Q: The target is an HTH LytTR-type domain-containing protein from Lactobacillaceae: MKINFHIDPKLKADHADFWLRELTDHLATIITQLNQKNEVLWCYQDNEINPVACADIVVLQAVGNRIQVDTADKTYAYHARLAHVIDQLPAEFIEASRGTVINYQKIDHLELLGNGKIDVLMTNQQRVQMSRRKIKNLKEKLGI

The starting design is a 74-residue minibinder: MSITVEVEKLSENYYRITVIREADGEVINYSYEVEPSDEEDEDLLELLSSGRVGKSIPPDVGKAFLEAFEKLKQ

Folding the sequences together gives this model.
């Protein structure tokens, strides 16, 4: 494939046009990766700002006006409303219950409690509540 | 190891399913109350029976619940 590019500092945003005889699976994969947004959240820990990769995030929880962001071994704060962030998160993030979002690929197991509640134990040993009405979406994501 | 299933009608459209699992000299009862018409109960039991996320409920217990639930739907 012949590739040309132009550098113009006056552009408001980068853009690319492709002229292809066909869109192969290989090219479709590359084009998808070019359109992938940066999946980092700039979070606080001990008053220091840190880039946290979304791939490392296990749980997000709304706590007051902040989001608690938990990874395998650390807890951060993200200064936003969860309702504004959830649509910008990667597809592996689902709502478990009101104010709680999880990476479903990092579920260890579900626990059916004696009072009819459902808990999710995450791979970082964190336990969060799962709403029964959210089970259908989880089932669909797992291909069950 | 053995699995025994008991179903008790509590009221109209409301049942208790009890799964009794005996393994390695231990007997553990699992109990869940369902409405046969409840899609959320069905979705949960399907997920638990899949073995994908059911460490606290063995998959064979989850399958027993789902089989009993499906019979109640008929």
């Amino acid at each position: 494939m012949k590739i040309n590019f132009h550098i113009d500092p006056k552009l408001k945003a980068d853009h690319a046009d492709f002229w292809l005889r066909e869109l192969t699976d290989h090219l479709a994969t590359i084009i998808t990766q070019l359109n992938q947004k940066n999946e980092v959240l700039w979070c606080y820990q001990d008053n220091e700002i840190n880039p946290v990769a979304c791939a490392d995030i296990v749980v997000l929880q709304a706590v007051g006006n902040r989001i608690q962001v938990d990874t395998a071994d650390k807890t951060y704060a993200y200064h936003a409303r969860l309702a504004h962030v959830i649509d910008q998160l990667p597809a592996e993030f689902i709502e478990a219950s009101r104010g709680t979002v999880i990476n479903y690929q990092k579920i260890d197991h579900l626990e059916l409690l004696g009072n009819g509640k459902i808990d999710v134990l995450m791979t970082n040993q964190q336990r969060v509540q799962m709403s029964r009405r959210k089970i259908k979406n989880l089932k669909e994501k797992l291909g069950i | 190891m053995s699995i025994t299933v008991e179903v008790e009608k509590l009221s109209e459209n409301y049942y208790r399913i009890t799964v009794i699992r005996e393994a390695d000299g231990e007997v553990i009862n699992y109990s869940y109350e369902v409405e046969p018409s409840d899609e959320e109960d069905e979705d949960l039991l399907e997920l638990l029976s899949s073995g994908r996320v059911g460490k606290s409920i063995p998959p064979d217990v989850g399958k027993a619940f789902l089989e009993a639930f499906e019979k109640l739907k008929q």

Where do they meet?

A: The binder's first helix and the following loop cover a hydrophobic patch, including the target's Leu110, Leu112, Ile135 and Leu138, bordered by charged Arg132 and Lys139. Throughout, residues numbered above 100 are the target's, and the rest are the binder's. Nothing is measured: structures and outcomes alike are computed.

Q: Would Asp41→Trp + Leu47→Ile + Ser56→Ala + Ile57→Phe make the complex more or less stable?

A: Much less stable, by prediction, with no reliable binding arrangement. Asp41's salt bridge to Arg132 and Ser56's hydrogen bond to the Leu110 backbone become impossible, while two packing side chains change shape. No single replacement can be blamed.

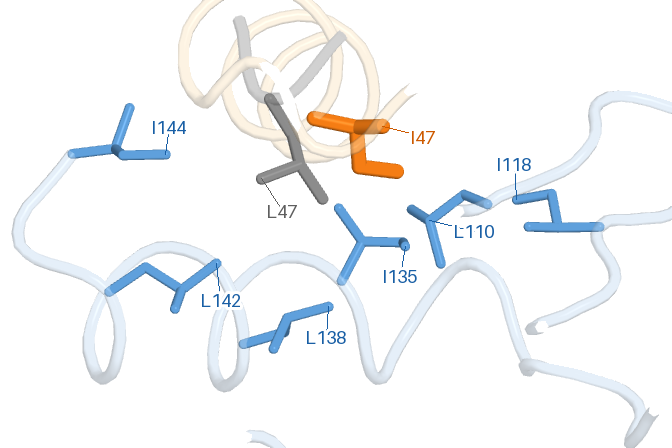
Leu47→Ile overlaid on the earlier pose near Ile135 and Leu138, with the old side chain gray, the new orange and target residues blue. Dashes in these pictures mark polar contacts in a single prediction; the text follows the consensus of the predictions, so the two can differ.

Q: Does Ser50→Pro push affinity up or down?

A: Predicted affinity falls sharply, and the placement becomes uncertain. Ser50 rests against Ile144 from within the helix, which proline, lacking a backbone NH, probably distorts.

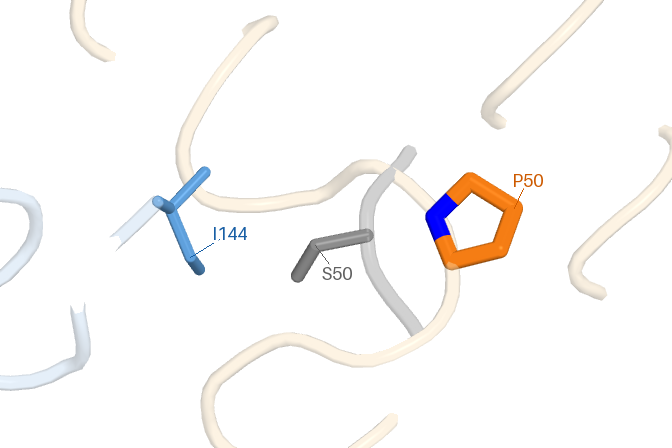
Ser50→Pro overlaid on the earlier pose beside Ile144.

Q: Would Ser56→Phe improve on the running best?

A: No, it is a predicted setback, without a dependable pose. Phenylalanine cannot supply serine's hydrogen bond to the Leu110 backbone, and its ring may crowd the loop.

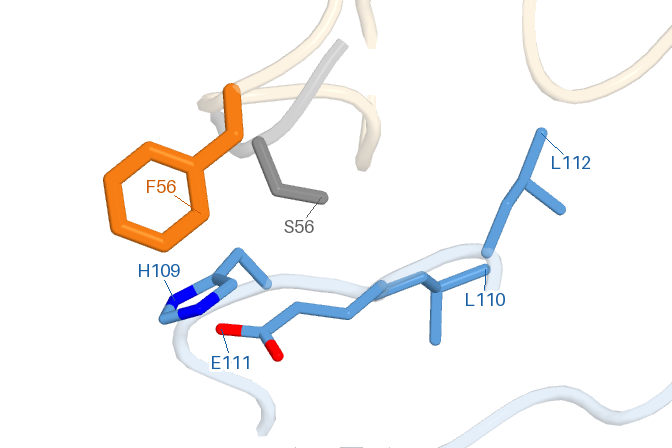
Ser56→Phe near Leu110, Glu111 and Leu112.

Q: Does Tyr32→Phe + Ser50→Phe + Arg52→Leu + Lys55→Asn leave binding unchanged?

A: No, predicted binding drops steeply, leaving the pose unresolved. Tyr32 gives up the hydroxyl suited to bonding with Arg132, Lys55 loses the charge that pairs with Asp108, and both neighbours of Ile144 change. Their effects cannot be separated.

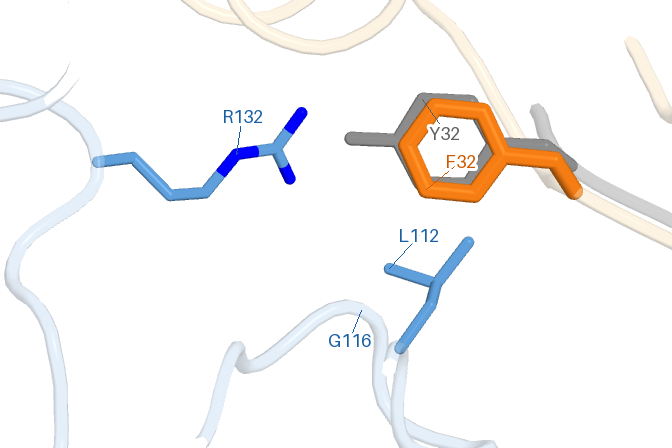
Tyr32→Phe near Leu112, Gly116 and Arg132.

Q: Is binding lower or higher after Val53→Ser?

A: Lower, as modelled. Valine packs against Leu110, whereas serine only grazes that stretch. Ser56 picks up packing on Leu110, apparently too little to replace a hydrophobic side chain.

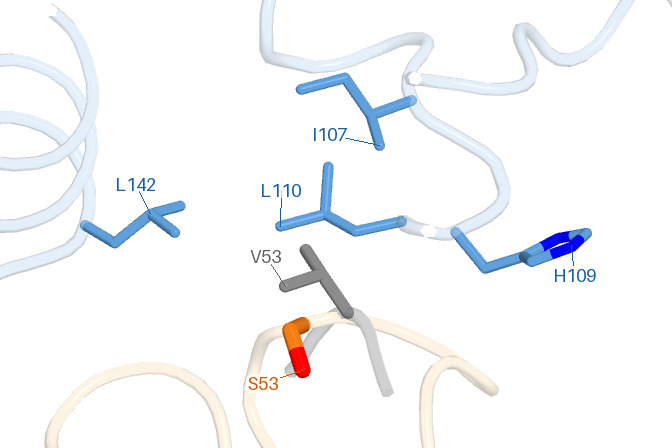
Val53→Ser near Ile107, Leu110 and Leu142.

Q: Where does Lys55→Val stand relative to the running best?

A: Ahead in predicted binding, so it is carried forward. The Asp108 salt bridge goes, and valine only brushes His109 and Leu110. However, Gly54 and Ser56 now form backbone-to-backbone hydrogen bonds with Leu110, while Ser56's side-chain bond is lost. Valine favors extended backbones, which may help the loop pair with the target's strand.

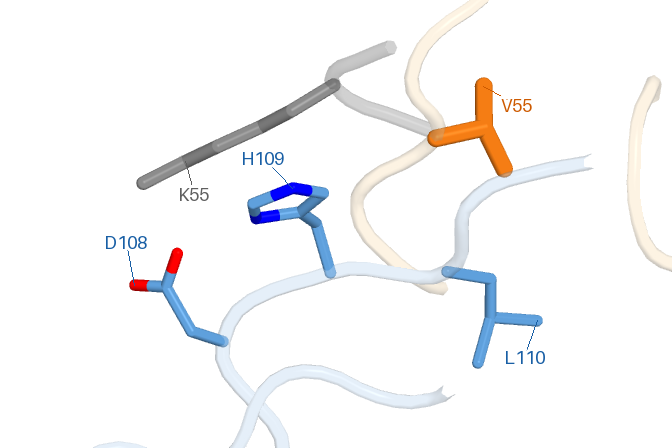
Lys55→Val near Asp108, His109 and Leu110.

Q: Is the complex more or less stable with Tyr32→Ala + Ser50→Ala + Arg52→Val + Val55→Lys?

A: Far less stable in the prediction, with no trustworthy pose. The set removes Tyr32's ring from Leu112 and Gly116, takes away Arg52's hydrogen bond to the Leu142 backbone, and undoes the previous replacement. Any of these could contribute.

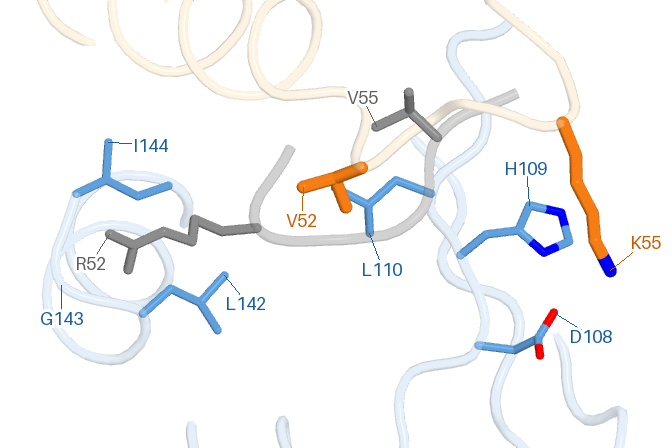
Arg52→Val and Val55→Lys overlaid on the earlier pose near Asp108, Leu110 and Leu142.

Q: Which way does Tyr32→Ile + Asp41→Trp + Ser56→Gly move affinity?

A: Far down, by prediction. Trp41 packs against Leu112, Gly116 and Arg132, but the salt bridge is gone. Ile32 hardly reaches Leu112 and makes no hydrogen bond to Arg132. Gly56 keeps the backbone pairing without serine's packing on Glu111, and Leu47 leaves Leu110. The added aromatic contact seemingly cannot cover these losses.

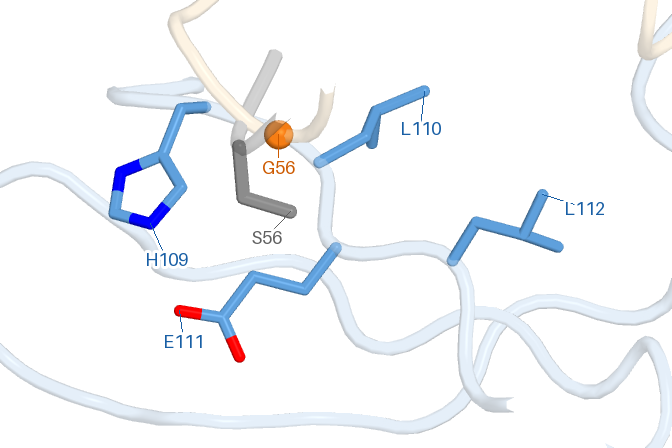
Ser56→Gly near Leu110, Glu111 and Leu112.

Q: Would switching to Tyr32→Val + Glu40→Asp + Asp43→Leu + Leu48→Val be an improvement?

A: No, a large predicted setback, and no clear arrangement emerges. Leucine cannot keep Asp43's salt bridge to Lys139, and the other three side chains shorten, possibly withdrawing from Arg132 and Leu112.

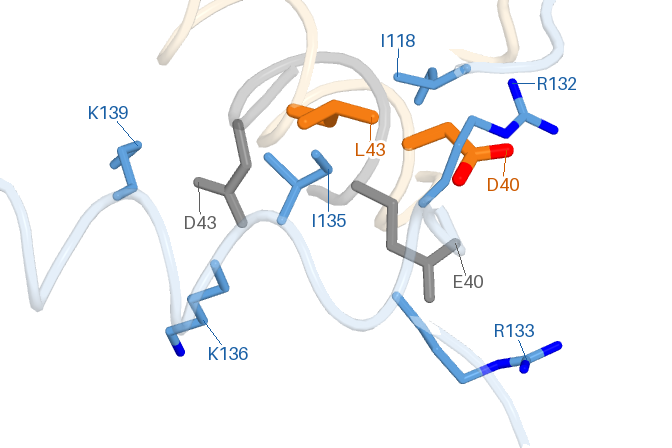
Asp43→Leu and Glu40→Asp overlaid on the earlier pose near Arg132, Arg133 and Lys139.

Q: Does binding stay the same with Leu47→Ile alone?

A: No, predicted binding rises, and this becomes the running best. Isoleucine keeps Ile135 and Leu138, trading Leu110 for Lys139 and Leu142. Val53 gains Ile107 and Ser56 regains its side-chain bond to the Leu110 backbone, though Asp43 leaves Lys136. Branching nearer the backbone seems to fit the target's helix better. The first candidate included this replacement too, so a group's result need not describe each member.

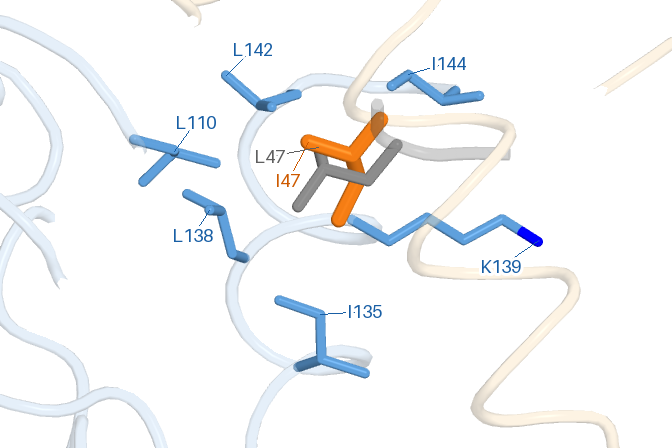
Leu47→Ile near Ile135, Leu138, Lys139 and Leu142.

Q: Is binding lower or higher with Tyr32→Phe + Leu44→Ala + Ile47→Met + Ser56→Ile?

A: Much lower, as computed, with the pose in doubt. Alanine probably leaves a gap where Leu44 meets Ile118 and Ile135, but position 47 also changes shape and two hydrogen-bonding hydroxyls disappear.

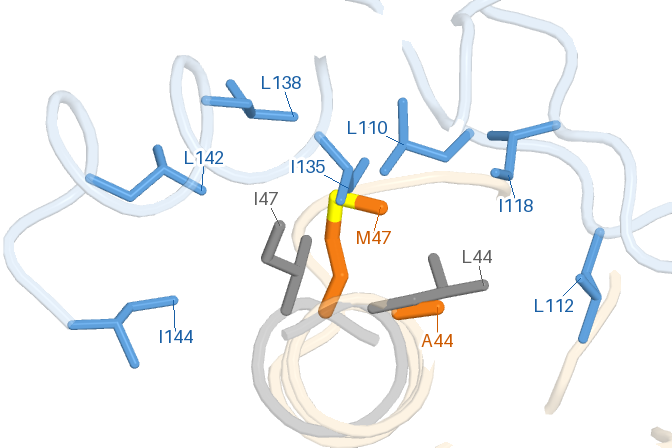
Ile47→Met and Leu44→Ala overlaid on the earlier pose near Ile118, Ile135 and Leu138.

Q: How does Tyr32→Leu + Asp41→Lys + Ile47→Asp compare with the running best?

A: Far behind in predicted binding, without a credible placement. In the earlier arrangement, Lys41 would face the like-charged Arg132, and Asp47 would bury a charge among hydrophobic residues. Both are plausible causes, though neither is isolated.

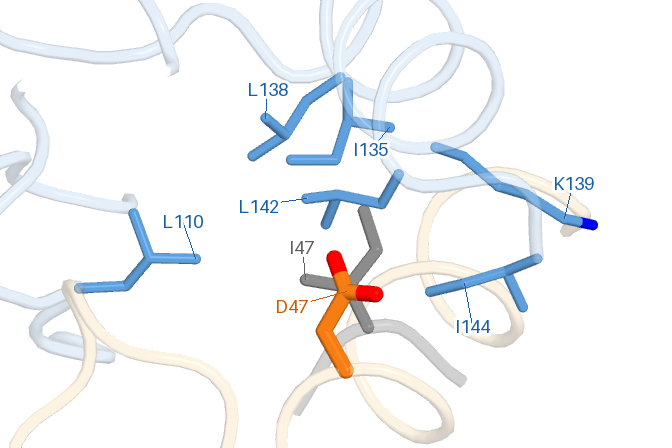
Ile47→Asp overlaid on the earlier pose near Ile135, Leu138 and Leu142.

Q: Would Glu40→Ser stabilize or destabilize the complex?

A: It is predicted to destabilize it greatly, leaving no convincing pose. In the running best, Glu40 lies against Arg132 and Arg133 and forms a salt bridge with Arg132. Serine lacks both the reach and the charge, which likely explains the loss.

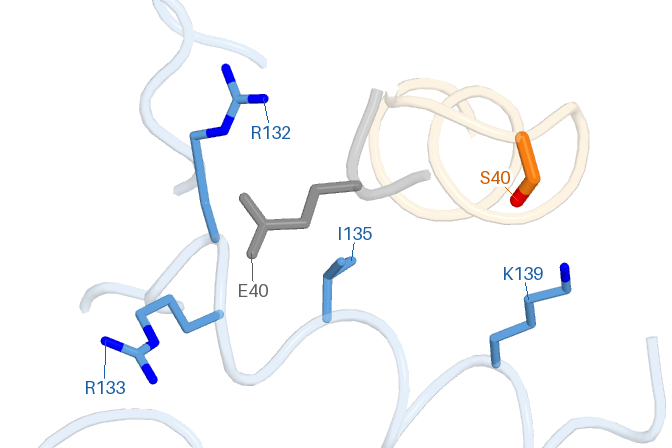
Glu40→Ser overlaid on the earlier pose near Arg132 and Arg133.

Q: Does Ser49→Ala + Arg52→Lys + Val53→Ile + Gly54→Lys send affinity up or down?

A: Up, by prediction, and all four are kept. Ile53 adds Leu138 to valine's contacts with Ile107, Leu110 and Leu142. Lys54 packs on His109 while preserving the backbone pairing, and Lys52 retains the hydrogen bonds to the Leu142 and Gly143 backbones. Val55 gains packing on Leu110, Ser56's side-chain bond shifts to the Leu112 backbone, and position 49 has no lasting contact. A snugger loop may explain the gain, but the credit belongs to the group.

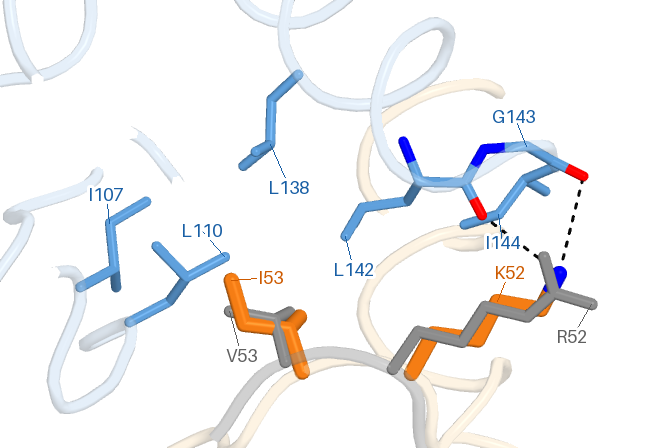
Val53→Ile and Arg52→Lys near Ile107, Leu110, Leu138 and Leu142.

Q: Would adopting Tyr14→Arg + Asn29→Glu + Tyr32→Ile improve the design?

A: Yes, a predicted improvement, giving a new running best. Ile32 packs on Arg132, surrendering tyrosine's hydrogen bond and its contacts with Leu112 and Gly116. Glu33's backbone now bonds to Arg132, Leu44 also packs there, and Lys52 trades its Leu142 bond for packing on Ile144. Positions 14 and 29 make no steady contact, so the contacts leave their role unexplained. Ile32 also appeared in a much poorer candidate, so context seems to matter.

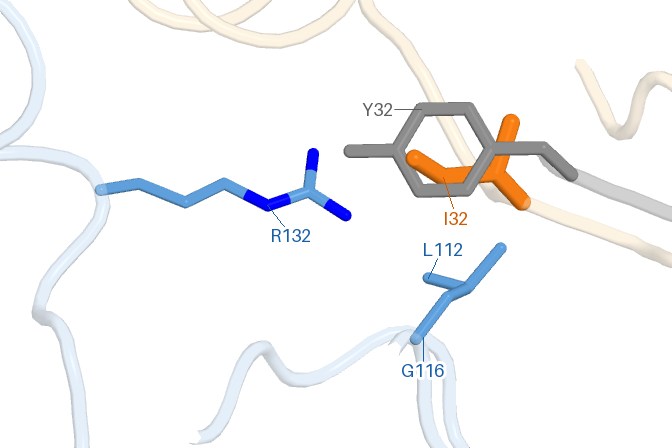
Tyr32→Ile near Leu112, Gly116 and Arg132.

Q: Is binding unchanged by Glu33→Val + Glu46→Gln + Ile53→Tyr?

A: No, predicted binding falls a long way. Val33 scarcely meets Arg132, and Gln46 reduces the Lys139 salt bridge to a hydrogen bond. Tyr53 keeps isoleucine's contacts and bonds to the Tyr104 backbone, yet Ile32 loses Arg132, Ser50 loses Ile144 and Phe65 loses Leu112. The larger ring may shift the binder, though it is not tested alone.

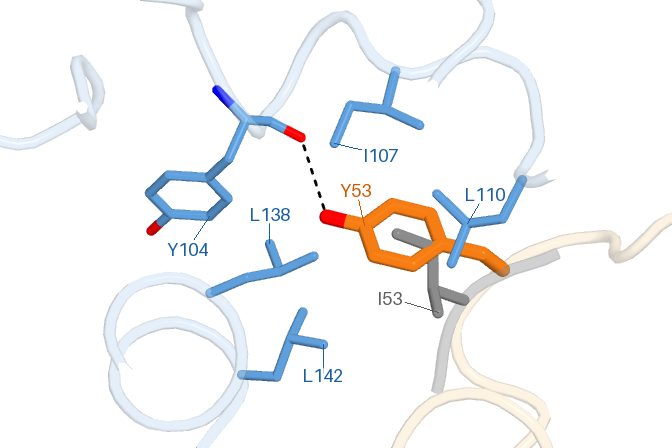
Ile53→Tyr near Tyr104, Ile107, Leu110 and Leu142.

Q: Which design is best overall?

A: The one carrying Tyr14→Arg + Asn29→Glu + Tyr32→Ile + Leu47→Ile + Ser49→Ala + Arg52→Lys + Val53→Ile + Gly54→Lys + Lys55→Val. Its interface is confidently modelled, and its predicted binding is far better than the start's: MSITVEVEKLSENRYRITVIREADGEVIEYSIEVEPSDEEDEDLLEILASGKIKVSIPPDVGKAFLEAFEKLKQ

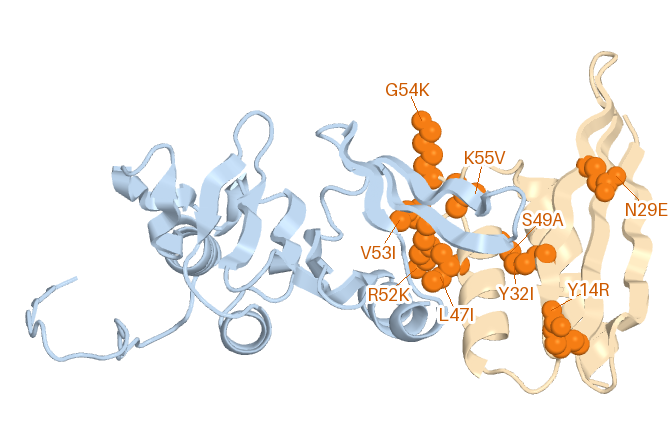
The final complex, with the target pale blue, the binder pale orange and side chains differing from the start as orange spheres.

Q: What does this target want from a binder?

A: The predictions favor aliphatic side chains in the centre: leucine at 44 against Ile118 and Ile135, isoleucine at 47 against the target's helix, and valine or isoleucine at 53 against Leu110, with Ile57 and Phe65 covering Leu112. They favor a loop whose backbone pairs with Leu110, with valine at 55 and small, hydrogen-bonding serine at 56. At the rim, the favored designs keep Glu40 and Asp41 facing Arg132, and Asp43 and Glu46 facing Lys139, although only Glu40 is tested alone.

Single replacements argue against serine at 40 or 53, proline at 50 and phenylalanine at 56. Combined replacements suggest, less firmly, avoiding charge at 47, shrinking Leu44 or stripping the other rim acids.